Student: The target is an integron cassette protein from Pseudomonadota, containing a VCH-CASS1 chain domain.

Target sequence: MARNLSTDADIDAYIAKVIQEAHHHAQWVAQIIQPLSDEVRNKLNLSPDTVEVYERNGNLARTCWVTLSGNRYVFTYDYGGRKIDLKERTLRGRLIHSFDNNTPTATIAAVVAQL

Starting binder sequence: DNIFKNMDELFDFSKFNKKEKALLKSLIRRIVRRLSRLGIKTLLEAQKAVDSYVDSQVEATFSDYLQDDVKAVVNDAIYEWFRRNQ

Modelled complex:
Amino acid sequence: MARNLSTDADIDAYIAKVIQEAHHHAQWVAQIIQPLSDEVRNKLNLSPDTVEVYERNGNLARTCWVTLSGNRYVFTYDYGGRKIDLKERTLRGRLIHSFDNNTPTATIAAVVAQL
Amino acid sequence: DNIFKNMDELFDFSKFNKKEKALLKSLIRRIVRRLSRLGIKTLLEAQKAVDSYVDSQVEATFSDYLQDDVKAVVNDAIYEWFRRNQ
């Protein structure tokens, strides 16, 4: 099952692992993971907000669910498109934005500000 | 609307072939039926209530390389059940 990351230290460890794995298996998004996560974490209040991840040894974590102020969002790696998709509520939800290494920092900030 | 009538619209089955999709739909139905018999008040309670059942069924039914994708769809299904049963 998905695991709740309940502390900043848990999130730090998860992000570090995802970045390390992305360098091997998802190079086109490896550089965007840190700045994207920094923007999301600037909005995150862990006491009511939540972060759920799948964590599997030796594999890139593909999906992360984040609740921000009661609204659920999904970040998932799209292998075919070589990008991280941000979707509303579920994997089937409305595509909000797709991120890769070419996504400007200002675009990340603008997208996350609207969440 | 009933989750069972709308599965293709609610859940992302794009990573699964026809047989895998049918097995996953069957699993979702069983999970929803289990949850519906319980007096669940929070999403965390729903997740905990089916955690071991989901793990055992996914391990028994799906190839190892699919199991993370299957569990992701199941996580969405638990959320959709919870949202609709508030």

Tutor: All structures and binding effects here are computational predictions, with no experimental measurements behind them.

Student: The first step is Y79D. The binder's Tyr79, in helix 3, rests against the target's Arg72 and Thr90. Does this raise, lower or preserve binding?

Tutor: It lowers predicted binding sharply, and the binder can no longer be placed reliably. Aspartate might seem a good partner for arginine, but it is probably too short and polar to replace the ring's broad contact surface. We keep the starting design as the parent sequence, the best so far.

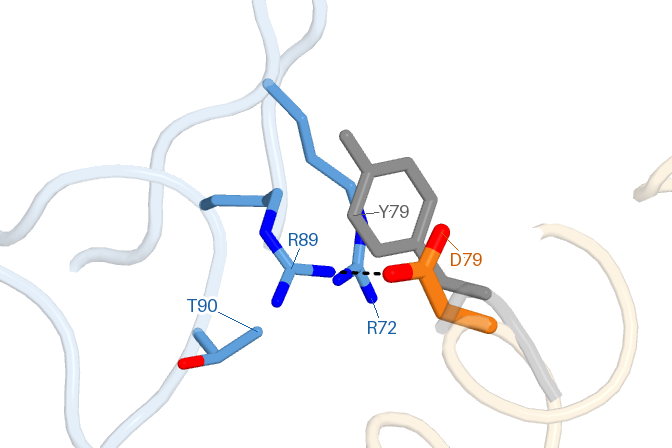
Y79D near the target's Arg72, Arg89 and Thr90, with the old side chain gray, the new one orange and target residues blue. The close-ups each come from a single predicted structure, whose polar contacts are dashed; only those that persist from model to model count as bonds in the text.

Student: The binder's Asp8, in a loop, makes a backbone hydrogen bond with the target's Arg92. Does D8S do anything to binding?

Tutor: Not really, it is predicted to be neutral, so Asp8 stays. Serine makes the same bond, which suggests that the main chain matters more here than the charge.

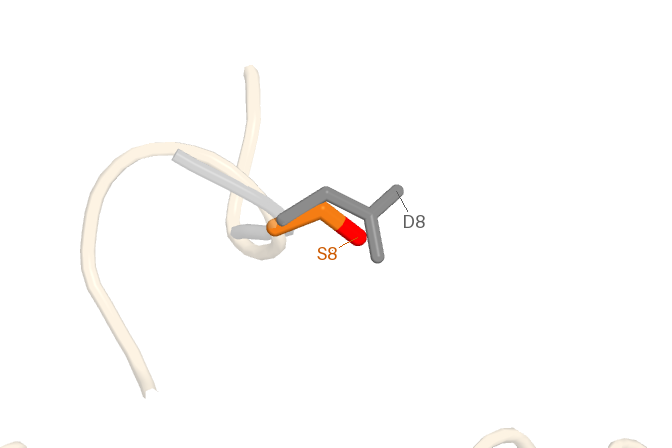
D8S, with no target residue near enough to be drawn.

Student: Asp51, in the binder's helix 2, lies against the target's Met1. Would you expect D51I to destabilise the complex?

Tutor: No, stability likely stays about the same. Isoleucine also meets Met1, but a hydrophobic partner brings no evident gain, perhaps because this chain end is flexible and exposed. The parent sequence is unchanged.

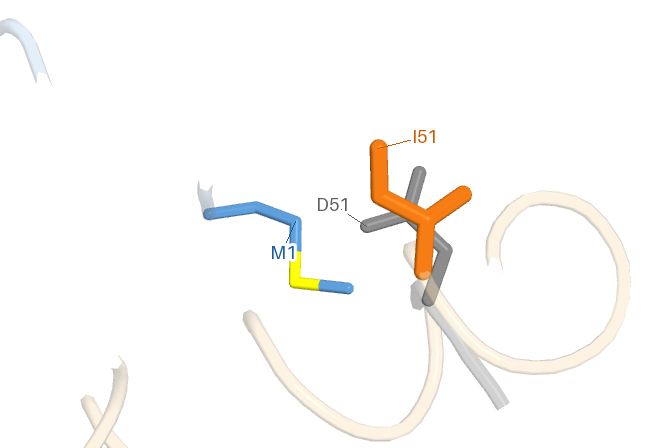
D51I beside the target's Met1.

Student: The binder's loop residue Phe11 only grazes the target's Arg92. Which way does F11K move binding?

Tutor: Far down, in the prediction, so Phe11 stays. The lysine sits near the target's Lys87, and the binder's Asp8 and Asp12 lose their contacts with the target's Arg92 and Leu91. The binder's Glu80 gains contact with the target's Thr90, but its Arg83 approaches the target's Arg89. The ring may support the loop's shape, and bringing positive charges together probably adds to the cost.

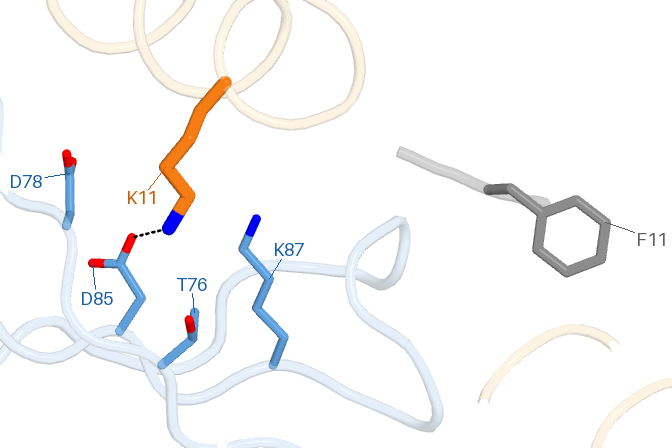
F11K, with the old binder overlaid on the new pose, near the target's Thr76, Asp78, Asp85 and Lys87.

Student: Next door, the binder's Leu10 brushes the target's Thr90 and Arg92. Does L10R affect binding at all?

Tutor: Yes, it is predicted to weaken it, and we keep leucine. Arginine makes the same faint contacts, while the binder's Glu80 again meets the target's Thr90 and its Arg83 nears the target's Arg89. Added positive charge probably suits this arginine-rich loop of the target poorly.

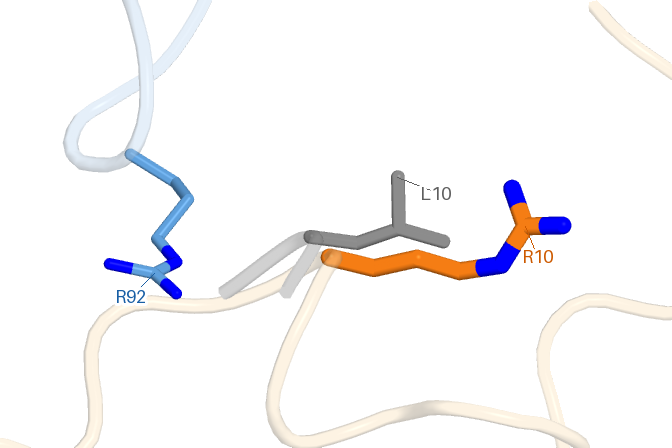
L10R beside the target's Arg92.

Student: Val54, in the binder's helix 2, has no lasting contact with the target. Would V54D destabilise the complex?

Tutor: No, computed stability hardly changes, and valine stays. Aspartate finds no steady partner either. Elsewhere the binder's Gln67 replaces Asp68 in nestling against the target's Arg56, and its Tyr79 reaches the target's Arg89, with no apparent net benefit.

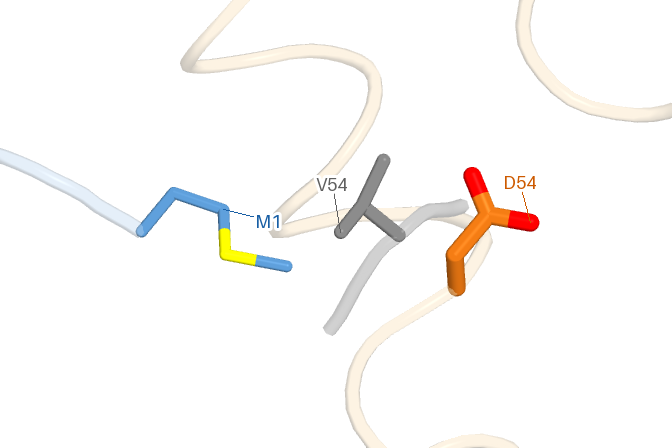
V54D with the target's Met1.

Student: Leu44, in the same binder helix, lightly touches the target's Asn4. Does L44Q raise, lower or preserve binding?

Tutor: It raises predicted binding, so L44Q joins the parent sequence. Glutamine skims the target's Asn4 and Thr50, while the binder's Asp68 loses its close packing with the target's Arg56 but retains the salt bridge. An amide may suit this polar edge better than leucine, though these contacts don't really explain the gain.

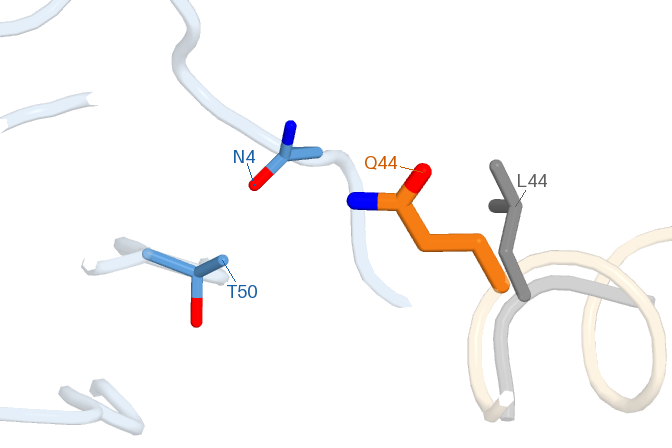
L44Q near the target's Asn4 and Thr50.

Student: Back to the binder's Asp8 and its backbone bond with the target's Arg92. Does D8P make any difference?

Tutor: Yes, modelled binding is much weaker, so we drop it. Proline only glances off Arg92 and the bond disappears. The binder's Glu80 gains a salt bridge to the target's Arg89 and contact with Thr90, without making up the loss. Since serine is tolerated, proline's restricted backbone and missing amide hydrogen are the likely problem.

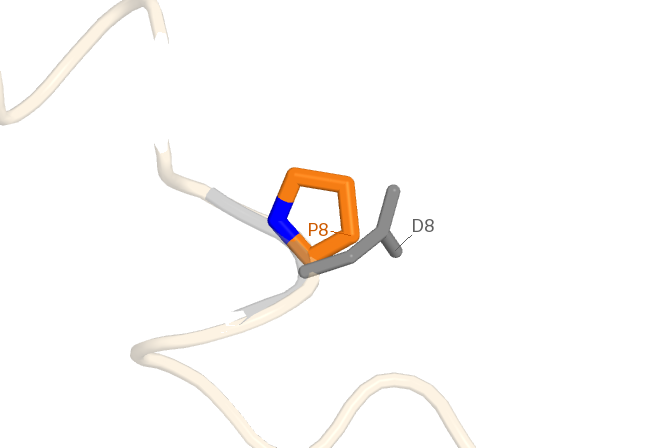
D8P, with no target residue within drawing range.

Student: Asp76, in the binder's helix 3, forms a salt bridge with the target's Arg72, hydrogen-bonds to Trp65 and the Leu91 backbone, and sits against Thr90 and Leu91. Would you expect D76I to destabilise the complex?

Tutor: Yes, it is likely destabilised severely, and no dependable bound arrangement emerges. Isoleucine's side chain offers neither charge nor hydrogen bonding, so it would presumably leave those polar partners unsatisfied. Asp76 stays.

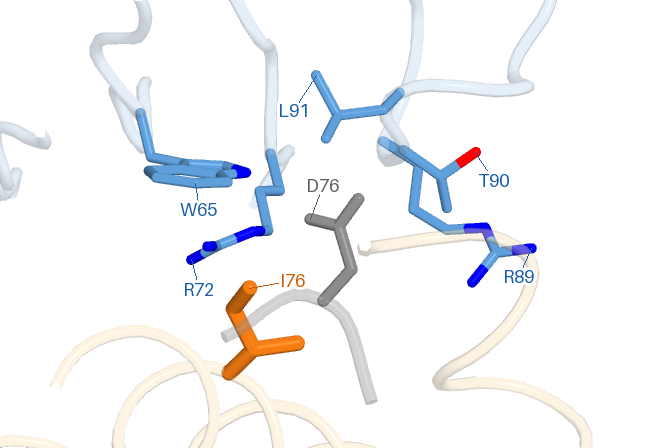
D76I among the target's Trp65, Arg72, Arg89, Thr90 and Leu91.

Student: One turn earlier, the binder's Ala72 tucks against the target's Trp65. Does A72D push binding up, down or neither?

Tutor: Down, as predicted, so we keep alanine. Aspartate touches the target's Trp65 and Thr63 and hydrogen-bonds to the latter, and the binder's Asp68 regains its packing with the target's Arg56. Stripping water from a charged group beside tryptophan probably costs more than the new bond repays.

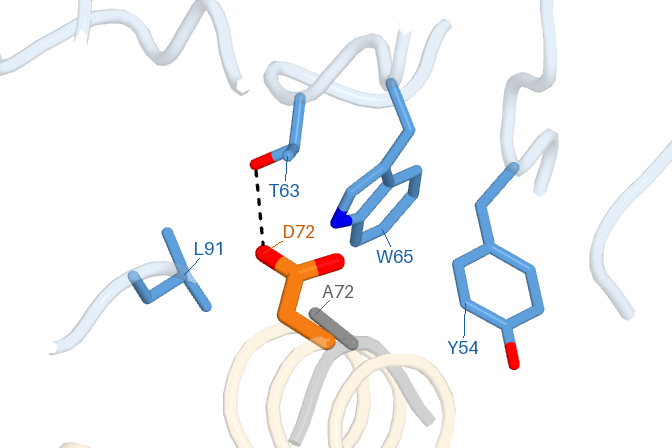
A72D among the target's Tyr54, Thr63, Trp65 and Leu91.

Student: The binder's Asp68, also in helix 3, has that salt bridge to the target's Arg56. Does D68P do anything to binding?

Tutor: Yes, it weakens predicted binding greatly, and Asp68 stays. Proline lies against the target's Tyr54 and Arg56 but cannot form the salt bridge. It may also distort the helix, and this mutation can't separate the two effects.

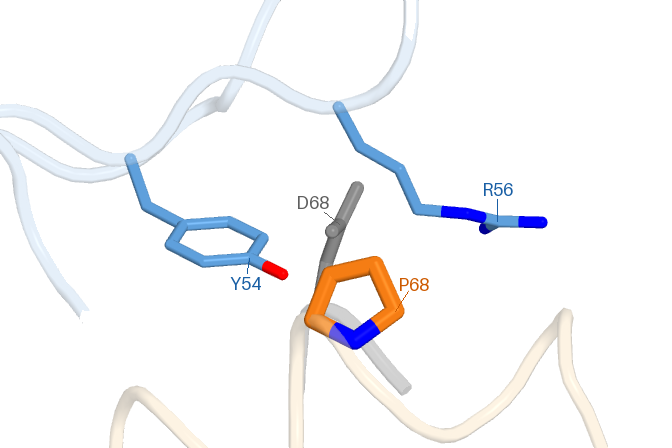
D68P beside the target's Tyr54 and Arg56.

Student: Glu9, in the binder's loop, makes only marginal contact with the target's Arg92. Would E9R destabilise the complex?

Tutor: Yes, it is likely less stable, so the parent sequence keeps Glu9. The new residue gains a backbone hydrogen bond with Arg92, but placing one arginine near another plausibly outweighs that.

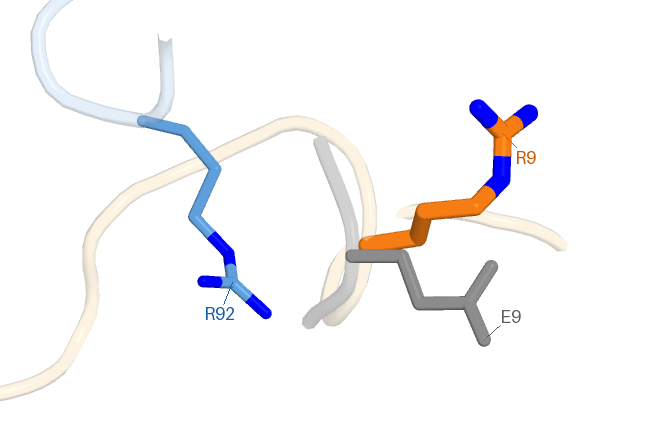
E9R beside the target's Arg92.

Student: What about F11Y, where the binder's phenylalanine just skims the target's Arg92? Is binding raised, lowered or preserved?

Tutor: Lowered in the prediction, though less than with lysine, and Phe11 stays. Tyrosine skims Arg92 too, and the binder's Asp68 settles against the target's Arg56, neither of which explains the drop. Both substitutions add polarity, so the loop may need a fully nonpolar ring here.

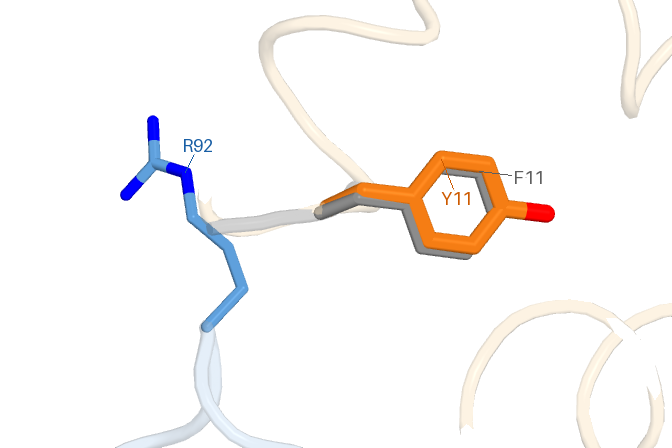
F11Y near the target's Arg92.

Student: Lys71, in the binder's helix 3, leans on the target's Tyr54 and shares a backbone hydrogen bond with it. Does K71F change binding at all?

Tutor: Yes, it is predicted to strengthen it, and K71F joins L44Q in the parent sequence. The hydrogen bond goes, but phenylalanine fits against both Tyr54 and Met1 of the target. The ring probably buries more nonpolar surface, and removing a positive charge near the target's Arg56 may help.

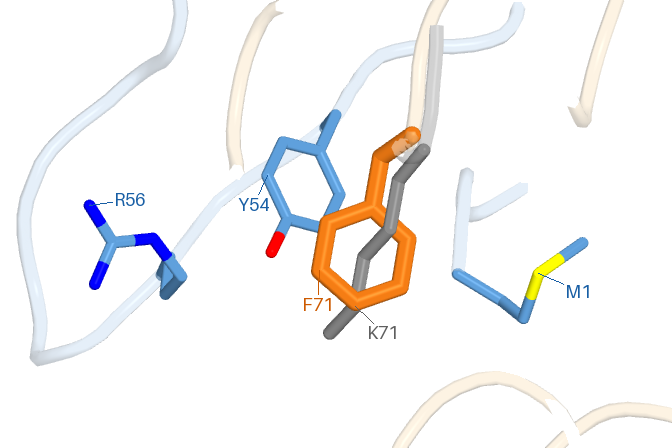
K71F with the target's Met1, Tyr54 and Arg56.

Student: The binder's Glu9 still just brushes the target's Arg92. Would you expect E9Q to destabilise the complex?

Tutor: No, stability likely stays much the same, and Glu9 remains. Glutamine makes the same light contact. So the negative charge seems dispensable, and arginine's penalty more likely comes from its positive charge or bulk.

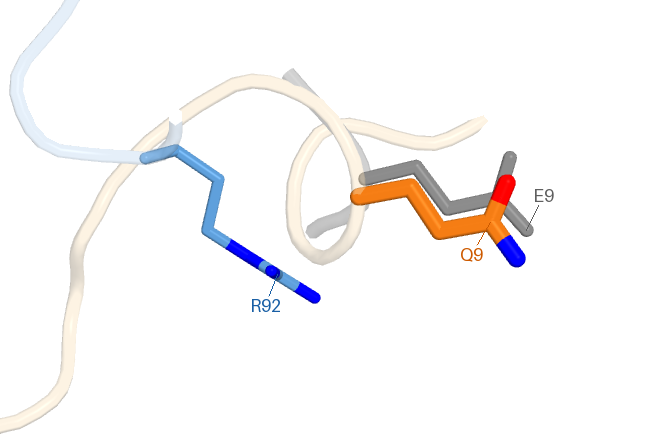
E9Q beside the target's Arg92.

Student: The binder's Asp51 still rests against the target's Met1. Does D51P raise, lower or preserve binding?

Tutor: It roughly preserves predicted binding, so the parent sequence stands. Proline keeps the Met1 contact, and the binder's Gln47 gains a hydrogen bond to the backbone of the target's Ala2. With isoleucine also tolerated, this position seems undemanding, even though it lies in a helix.

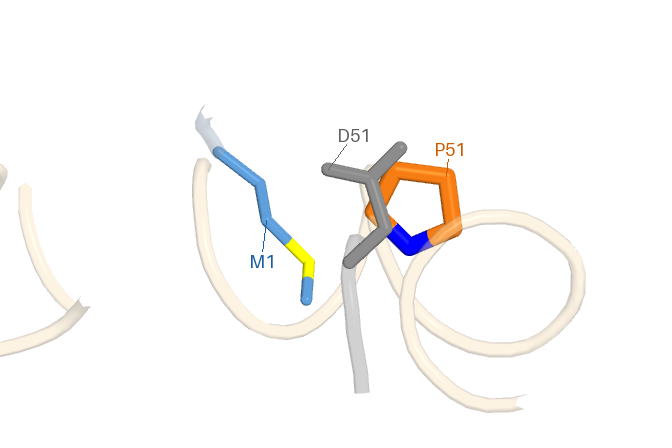
D51P next to the target's Met1.

Student: Which design is best overall?

Tutor: The one carrying L44Q and K71F. It is predicted to bind far better than the starting design, and its interface is modelled with confidence.

Final binder sequence: DNIFKNMDELFDFSKFNKKEKALLKSLIRRIVRRLSRLGIKTLQEAQKAVDSYVDSQVEATFSDYLQDDVFAVVNDAIYEWFRRNQ

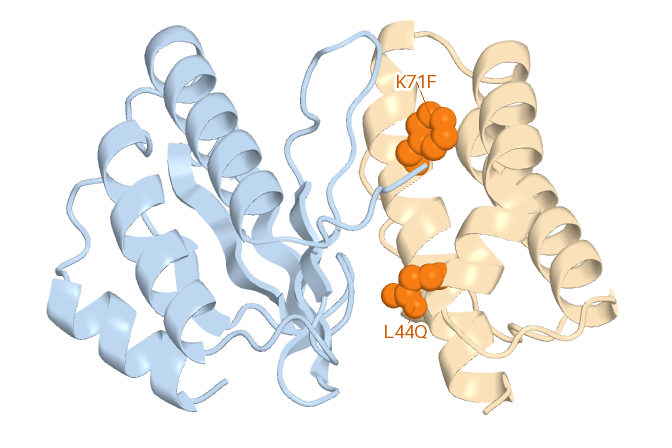
The whole final complex, with the target pale blue, the binder pale orange and the side chains changed from the start as orange spheres.

Student: So what does this target want from a binder?

Tutor: The predictions favor an acidic helix 3 with well-placed aromatic rings, facing an arginine-rich surface. The binder's Asp76 pairs with the target's Arg72 and hydrogen-bonds to Trp65 and the Leu91 backbone, while its Asp68 pairs with the target's Arg56. The binder's Asp64 and Asp69 add salt bridges to the target's Arg56 and Arg62, and its Gln47 and Asn75 hydrogen-bond to the target's Glu52, though none of these four is tested by mutation.

Between the charges, the predictions favor the binder's Phe71 against the target's Met1 and Tyr54, its small Ala72 against the target's Trp65, and its Tyr79 against the target's Arg72 and Arg89. At the edges they prefer glutamine to leucine at binder position 44 and keep Leu10 and Phe11, while position 51 is permissive.

They disfavor positive charge at binder positions 9 to 11, proline at 8 or 68, and a hydrophobic replacement for Asp76. Acid is not welcome everywhere either: despite the target's many arginines, aspartate at binder position 72 or 79 lowers predicted binding.